The target is a bacteriocin resistance YdeI/OmpD-like protein from the Bacteroidota/Chlorobiota group, and the site in question is formed mainly by loops and strands. Its partner is a 67-residue minibinder. None of these binders has been made or assayed; structures and outcomes alike are computed.

Target sequence: MKKIVDNQELELIYKSGNGAWTYHLVIPNTADIDGTWGSLKVSGLIDDYELKEMNLAPRKEEDKIISINQEIRNAIGKTGGDKVTVTLYLHTHDRIHKNSEIFQCFEDASVLDSFKSLHKDQQNEILNDITSKKTEAKQIEQVNHHINQLLKQNS

Starting binder: MKFKSKKELVEYVRKKGSEIAADIVEMAIKDAPDGIIPGPPLDDDETLDAYITKKGDNYSYTFKKKQ

The predicted pose of the binder on its target:
Amino acid sequence: MKKIVDNQELELIYKSGNGAWTYHLVIPNTADIDGTWGSLKVSGLIDDYELKEMNLAPRKEEDKIISINQEIRNAIGKTGGDKVTVTLYLHTHDRIHKNSEIFQCFEDASVLDSFKSLHKDQQNEILNDITSKKTEAKQIEQVNHHINQLLKQNS
Amino acid sequence: MKFKSKKELVEYVRKKGSEIAADIVEMAIKDAPDGIIPGPPLDDDETLDAYITKKGDNYSYTFKKKQ
Repeated sequence: MKKIVDNQELELIYKSGNGAWTYHLVIPNTADIDGTWGSLKVSGLIDDYELKEMNLAPRKEEDKIISINQEIRNAIGKTGGDKVTVTLYLHTHDRIHKNSEIFQCFEDASVLDSFKSLHKDQQNEILNDITSKKTEAKQIEQVNHHINQLLKQNS
Repeated sequence: MKFKSKKELVEYVRKKGSEIAADIVEMAIKDAPDGIIPGPPLDDDETLDAYITKKGDNYSYTFKKKQ
């Protein structure tokens, strides 16, 4: 999973005639995320309500949206025009299959230079350890494992 | 519901659902292979899952109760 919204205040938007998205949130900085309907799932919190595997709806060259249904609105006691505090994680349901995704994780953790200083055989062994896992969850575990190993080398 | 073109499917979704749903369907079928493609809900309640079936230029839009 990748955190895409971190404890951020967003406006709950009401727009009549929008069907399932009559009440929705616009999720910032998501326009460039690739995916079709059903392939982009998010989980997290809206106020104190747990969001589980919500669809992140794609838009044409715009930030993506999530529908906030009546159950959620009733649970948080809010409606259109109200502010909500949101934390969201994007599910990457497909396994990591590009080395560039792994390099970005290492860059974000400030260990990419350390990784690139390793002998090529060690670099390939780390990449194969990550890419060979059967699920994204296991790949993330191994990414974190290798980040921690690389951080120890720098100490 | 069954449709004999991309255009007929998308206009059905626009009319029965929303511009947002129509855009989602258009993006979903653009480069899709034949088979079953997830589709957005067309009602405000989101009580039904939707599926697109694609076979060449023939499309269907089907609703199924959420599990």

At the outset, the binder's second helix lays I20, I24 and M27 across a target surface that includes W21, W37, P58 and I65, while its D23 and E26 form salt bridges with target K60. Binder G39, P40 and P41 meet target W37, and the loop continues toward target G19, A20 and S67. Each new design mutates the best one so far, called the working design.

For the design with D23K, P41A and L42N, the predicted interface is far worse. Binder position 23 gives up its salt bridge to target K60, and alanine at 41 loses the proline's contact with target W37. Binder N42 only grazes the target. Either loss could be responsible, and the starting sequence is retained.

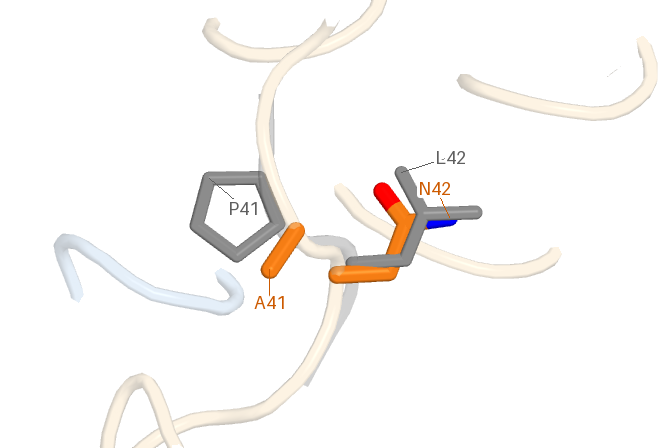
P41A and L42N, with the old binder laid onto the new pose; old side chains are gray, new ones orange, and target residues, in views that include them, blue. The close-ups each come from a single predicted structure, whose polar contacts are dashed; the text counts only contacts that most of the models share.

Modelled binding after E26I and D44S is essentially unchanged. Binder residue 26 loses its salt bridge to target K60, residue 44 loosens against target G19, and binder E46 drops its hydrogen bond to target S67. These contacts appear dispensable, but with nothing gained the mutations are set aside.

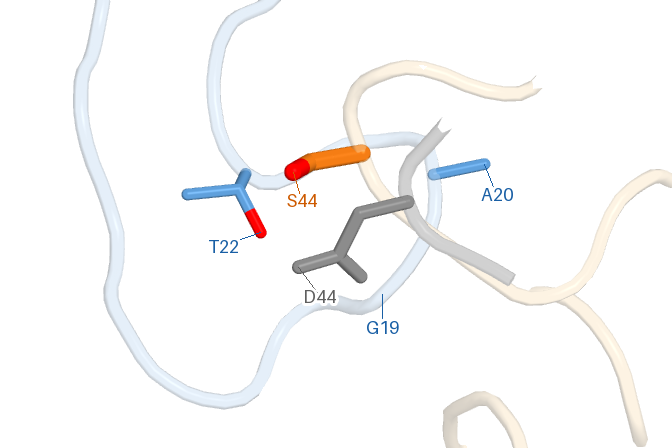
D44S beside target G19, A20 and T22.

With I24L and A28S, we would expect stronger binding than the working design's. Leucine keeps the contacts with target W21, W37 and P58 and also reaches A57, while binder S28 merely brushes target T36 and W37. Binder I20 gains contact with target N18, and binder P41 with target W21. Leucine branches farther from the backbone than isoleucine and may fit this hydrophobic patch better, though its effect is not isolated. Both mutations are carried forward.

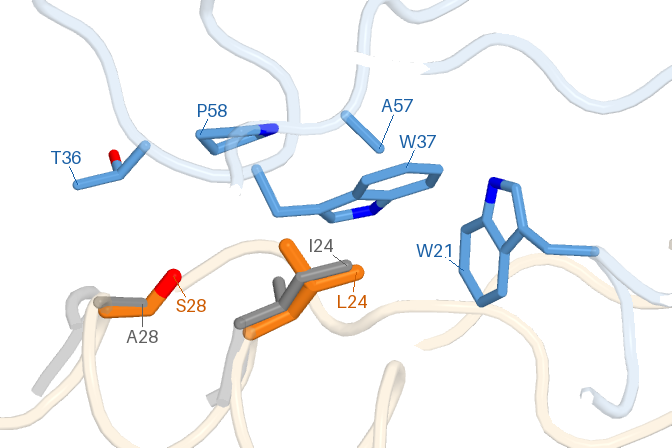
I24L and A28S with target W21, T36, W37, A57 and P58.

The binder is next modified by M27E, and its predicted affinity rises. Methionine rests against target K60, whereas glutamate only skims target T36. The binder settles differently, shedding a few contacts while its D44 reaches target T22 and R73 and its D45 makes a backbone hydrogen bond with target Q70. The benefit seems to come indirectly, through this repositioning. E27 joins the working design.

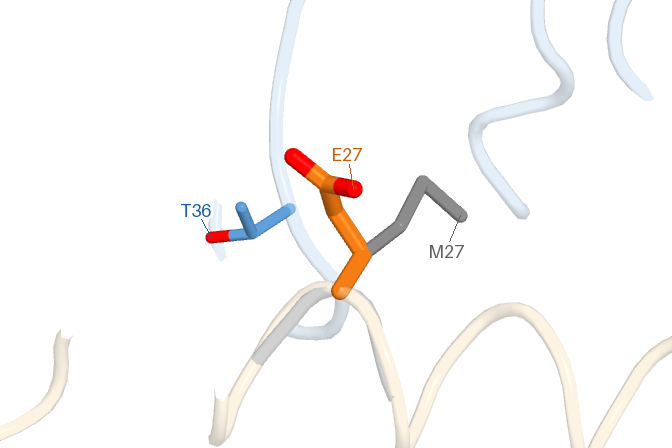
M27E near target T36, with the old binder laid onto the new pose.

The consequence of P40L and K64T is that computed binding worsens sharply. In the working design, binder P40 lies against target W37, and binder K64 has only a glancing contact with target D108. The variant cannot be placed reliably, so its contacts are unknown. Losing a rigid proline ring beside tryptophan is a plausible cause. Neither mutation is kept.

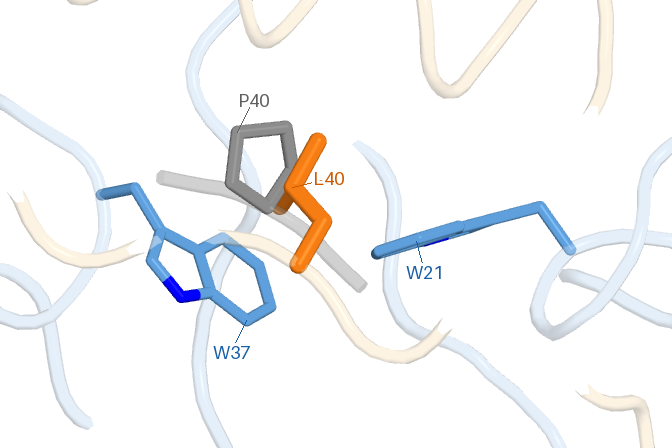
P40L with target W21 and W37.

The design carrying I20E and D49N is predicted to bind far less avidly than the working design. Glutamate still touches target W21, but brings a charge to a hydrophobic contact, where shedding water is probably costly. Binder residue 49 loses its hydrogen bond to target N55, and the loop's backbone bonds to target Q70 and R73 also disappear. Both mutations are discarded.

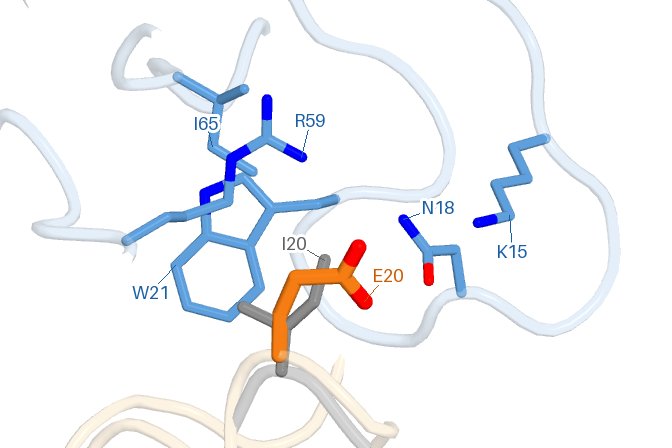
I20E among target K15, N18, W21, R59 and I65.

For the D43N, E46D and A50G design, the modelled interface binds better. Two marginal contacts become definite as the binder moves: its N43 forms a backbone-to-backbone hydrogen bond with target A20, and its D46 sits against target S67 with a backbone hydrogen bond to N69. Binder D44 releases its partners, but D45 now contacts target N69, hydrogen-bonds to the Q70 backbone and pairs with R73. Binder position 50 has no lasting contact before or after. The mutations may jointly let the loop follow this polar surface more closely, and all three are adopted.

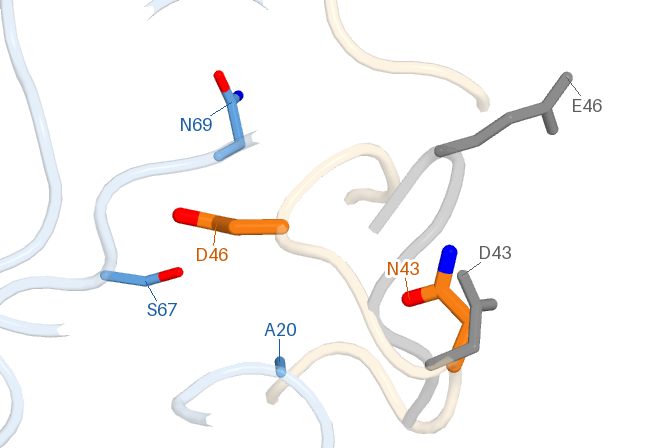
E46D and D43N with target A20, S67 and N69, the old binder laid onto the new pose.

Predicted binding after L24G, E27K and D45A is greatly reduced. Glycine removes the binder's side chain from target W21, W37 and P58, and alanine cannot make the aspartate's polar bonds to target Q70 and R73. The binder shifts, and its D46 disengages too. A new salt bridge from binder K27 to target D34, with contacts to G35 and T36, evidently cannot compensate. The working design stands.

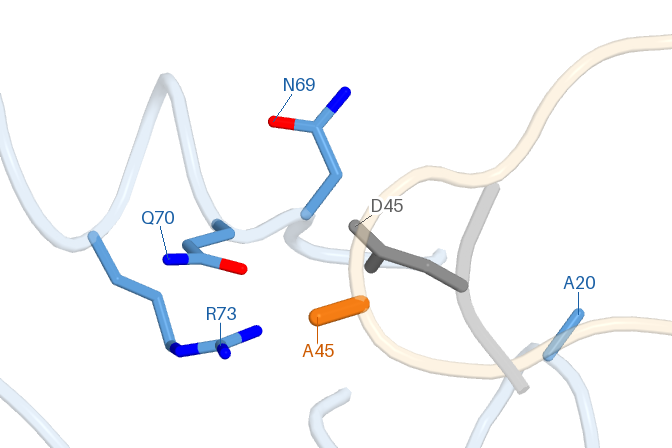
D45A with target A20, N69, Q70 and R73.

For I20V with N43V, we would expect much weaker binding than the working design's. Binder V20 retains target W21 and I65 and adds R59, but V43 lacks the backbone bond to target A20, and binder D45 loses its hold on target N69, Q70 and R73. This points to the loop, where a β-branched valine may favor a different backbone shape. The pair is dropped.

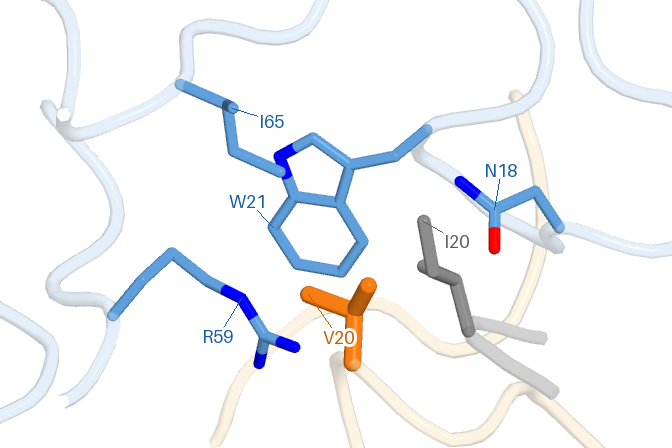
I20V with target N18, W21, R59 and I65.

When the binder takes L24D and D46L, its computed affinity falls steeply, and no dependable bound arrangement emerges. The mutations put a charge where leucine meets target W21, W37 and P58, and a hydrocarbon where aspartate meets target S67 and N69. Either mismatch could explain the result, and neither change is retained.

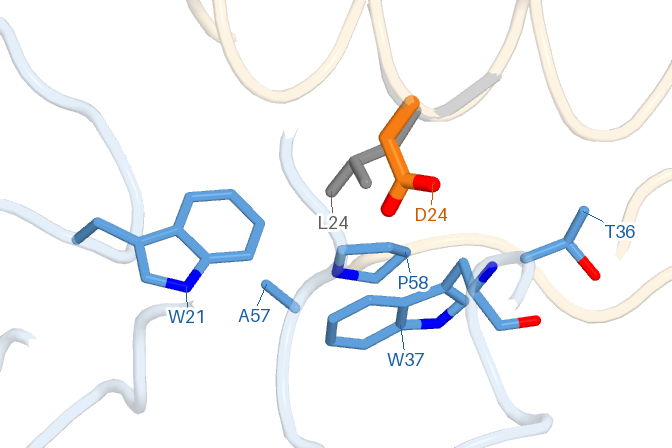
L24D, laid onto the earlier design's pose, with target W21, T36, W37, A57 and P58.

Under P38F, N43L and D45L, modelled binding worsens greatly. Binder F38, like the proline, only brushes target W37. The leucines forfeit the backbone bond to target A20 and the aspartate's contacts with target N69, Q70 and R73, while binder D46 leaves target S67 and rearranges around N69. Hydrophobic side chains seem poorly suited to this stretch of loop, and the design is rejected.

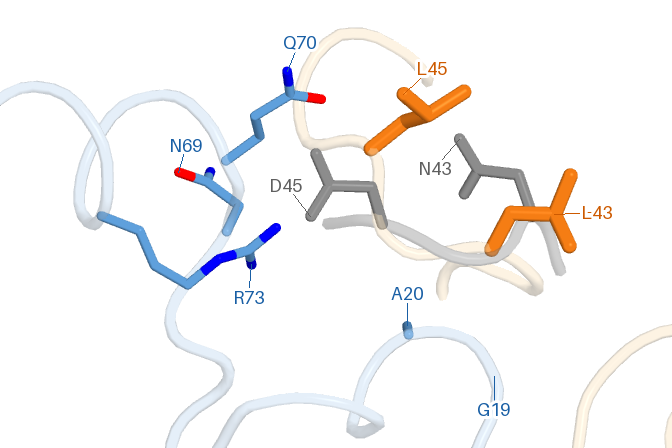
D45L and N43L with target G19, A20, N69, Q70 and R73.

The I36S and P38Q design is expected to bind much less tightly than the working design, and is not kept. Binder position 36 makes no persistent target contact in either form, and position 38 remains at the fringe of target W37. The contacts do not explain the loss; the mutations may disturb the binder strand that presents G39.

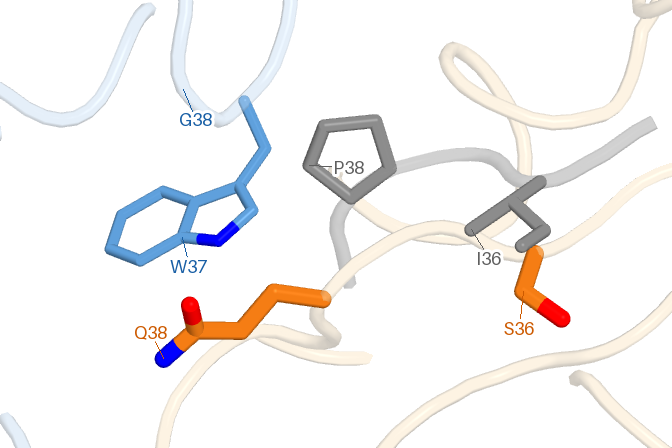
P38Q and I36S with target W37 and G38.

For the I20M design, the predicted interface binds about the same. Methionine preserves the contacts with target W21 and I65 and extends to R59, while binder P40 picks up target W21. A flexible hydrophobic chain apparently serves as well as a branched one, but the added contacts bring no clear advantage, so I20 stays.

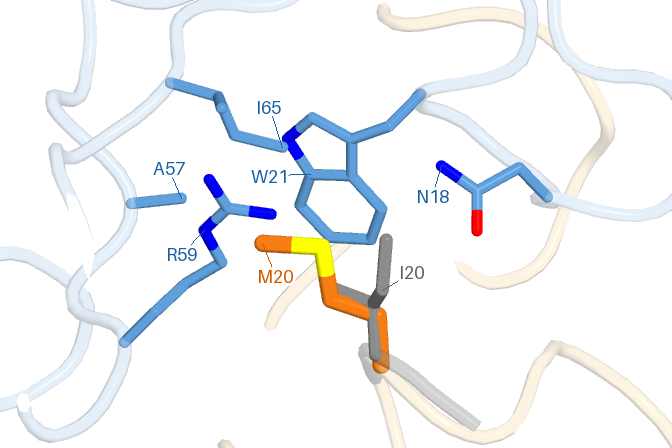
I20M with target N18, W21, A57, R59 and I65.

Computed binding after S18I, I20F and P38W is severely reduced. Beforehand, binder I20 rests on target W21 and I65, while binder S18 and P38 sit at the edge of the interface; afterward, the binder's placement is too uncertain to assign contacts. All three side chains grow, so crowding is possible, but no single mutation can be blamed. None is adopted.

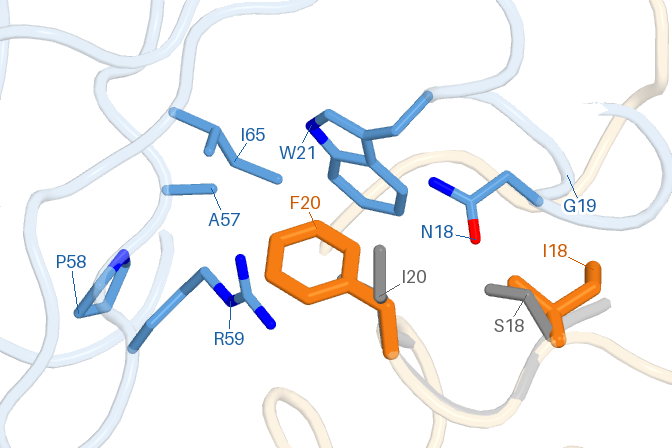
I20F and S18I, laid onto the earlier design's pose, with target residues including N18, W21, R59 and I65.

With I20V alone, we would expect binding on par with the working design's. Valine keeps target W21 and exchanges I65 for R59. Binder D45 loses its salt bridge to target R73, suggesting that this bridge alone is not essential. The result also implicates N43V, alone or in combination, in the earlier loss with I20V and N43V. Isoleucine is retained.

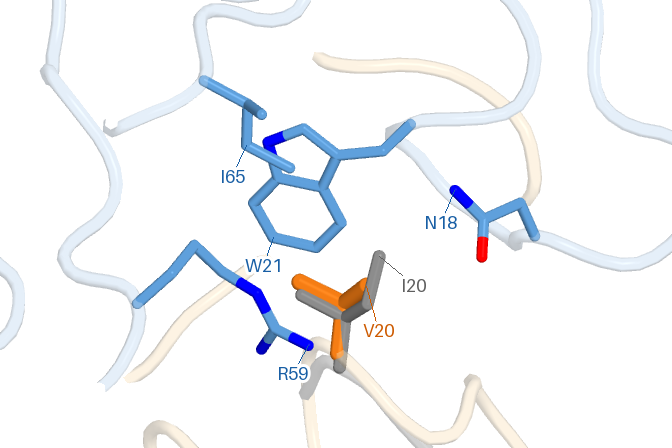
I20V beside target N18, W21, R59 and I65.

Once D45L, D46H and K66N are introduced, predicted affinity drops a long way. Binder L45 and H46 only graze target Q70 and N69, where the aspartates make hydrogen bonds, and residue 66 loses a faint contact with target N55. In the shifted complex, binder D44 bonds to the target Q70 backbone, but binder N43 loses its bond to target A20. The loop mutations are the likelier cause, and all three are abandoned.

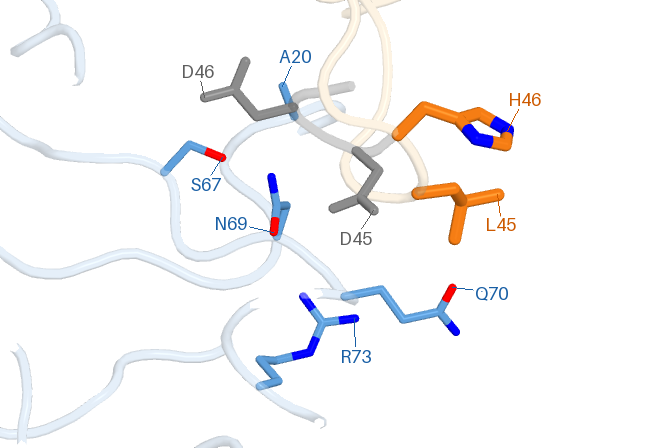
D45L and D46H with target A20, S67, N69, Q70 and R73.

The effect of L24V, P41L and K66N is that modelled binding deteriorates markedly. Binder V24 still reaches both target tryptophans but trades P58 for A57, L41 loses the proline's contacts with target A20 and W37, and N66 has no stable partner. The binder moves, and its G39, P40 and N43 lose their contacts as well. This spreading loss suggests that P41 helps shape the loop, although the mutations are not separated. The working design is unchanged.

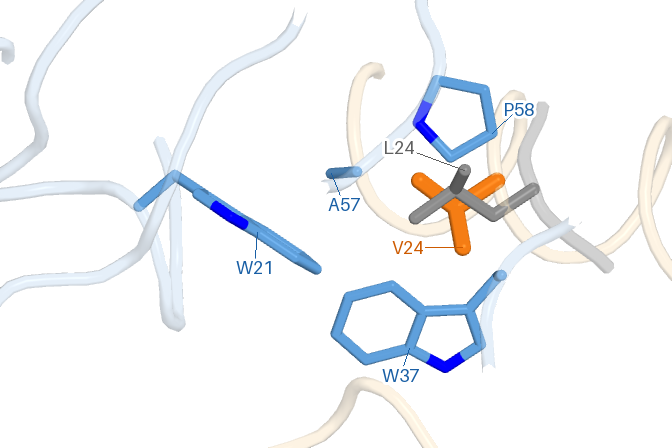
L24V with target W21, W37, A57 and P58.

The D46T design is predicted to bind far less avidly than the working design, and is discarded. Threonine loses the contact with target S67 and the backbone bond to N69. As the binder shifts, its N43 releases target A20 and its D45 releases target N69 and Q70. Here a single mutation accounts for the loss, perhaps because aspartate supports a loop conformation that neutral, β-branched threonine cannot.

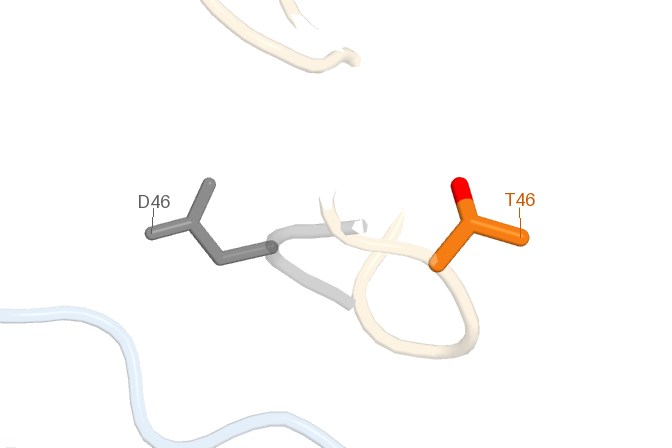
D46T, with the old binder laid onto the new pose.

The best design overall carries I24L, M27E, A28S, D43N, E46D and A50G. It is predicted to bind far better than the starting binder, and its interface is modelled with confidence.

Final binder: MKFKSKKELVEYVRKKGSEIAADLVEESIKDAPDGIIPGPPLNDDDTLDGYITKKGDNYSYTFKKKQ

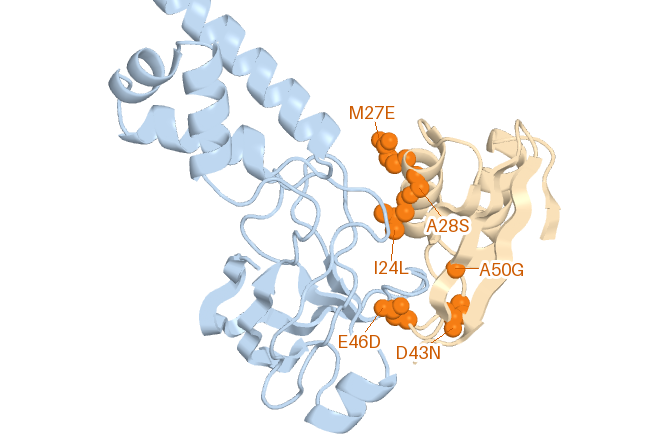
The final complex, with the target pale blue, the binder pale orange and side chains that differ from the start as orange spheres.

Against this target, the predictions favor a hydrophobic helix face joined to a carefully shaped polar loop. On the helix, leucine is the preferred residue at binder position 24, covering target W21, W37 and P58. Position 20 accepts isoleucine, methionine or valine against target W21, and position 27 does better with glutamate than methionine, apparently by changing how the binder sits. Binder G39 supplies a backbone hydrogen bond to target W37, and P40 and P41 lay their rings against the same tryptophan. Beyond them, the favored residues are short and polar: binder N43 at target A20, D45 at target N69, Q70 and R73, and D46 at target S67 and N69.

The clearest substitution to avoid is threonine at binder position 46. With less certainty, since the mutations come in groups, the predictions also disfavor acidic residues at 20 or 24, an aromatic ring at 20, a smaller side chain at 24, hydrophobic residues at 43, 45 or 46, and replacement of the prolines at 38, 40 and 41.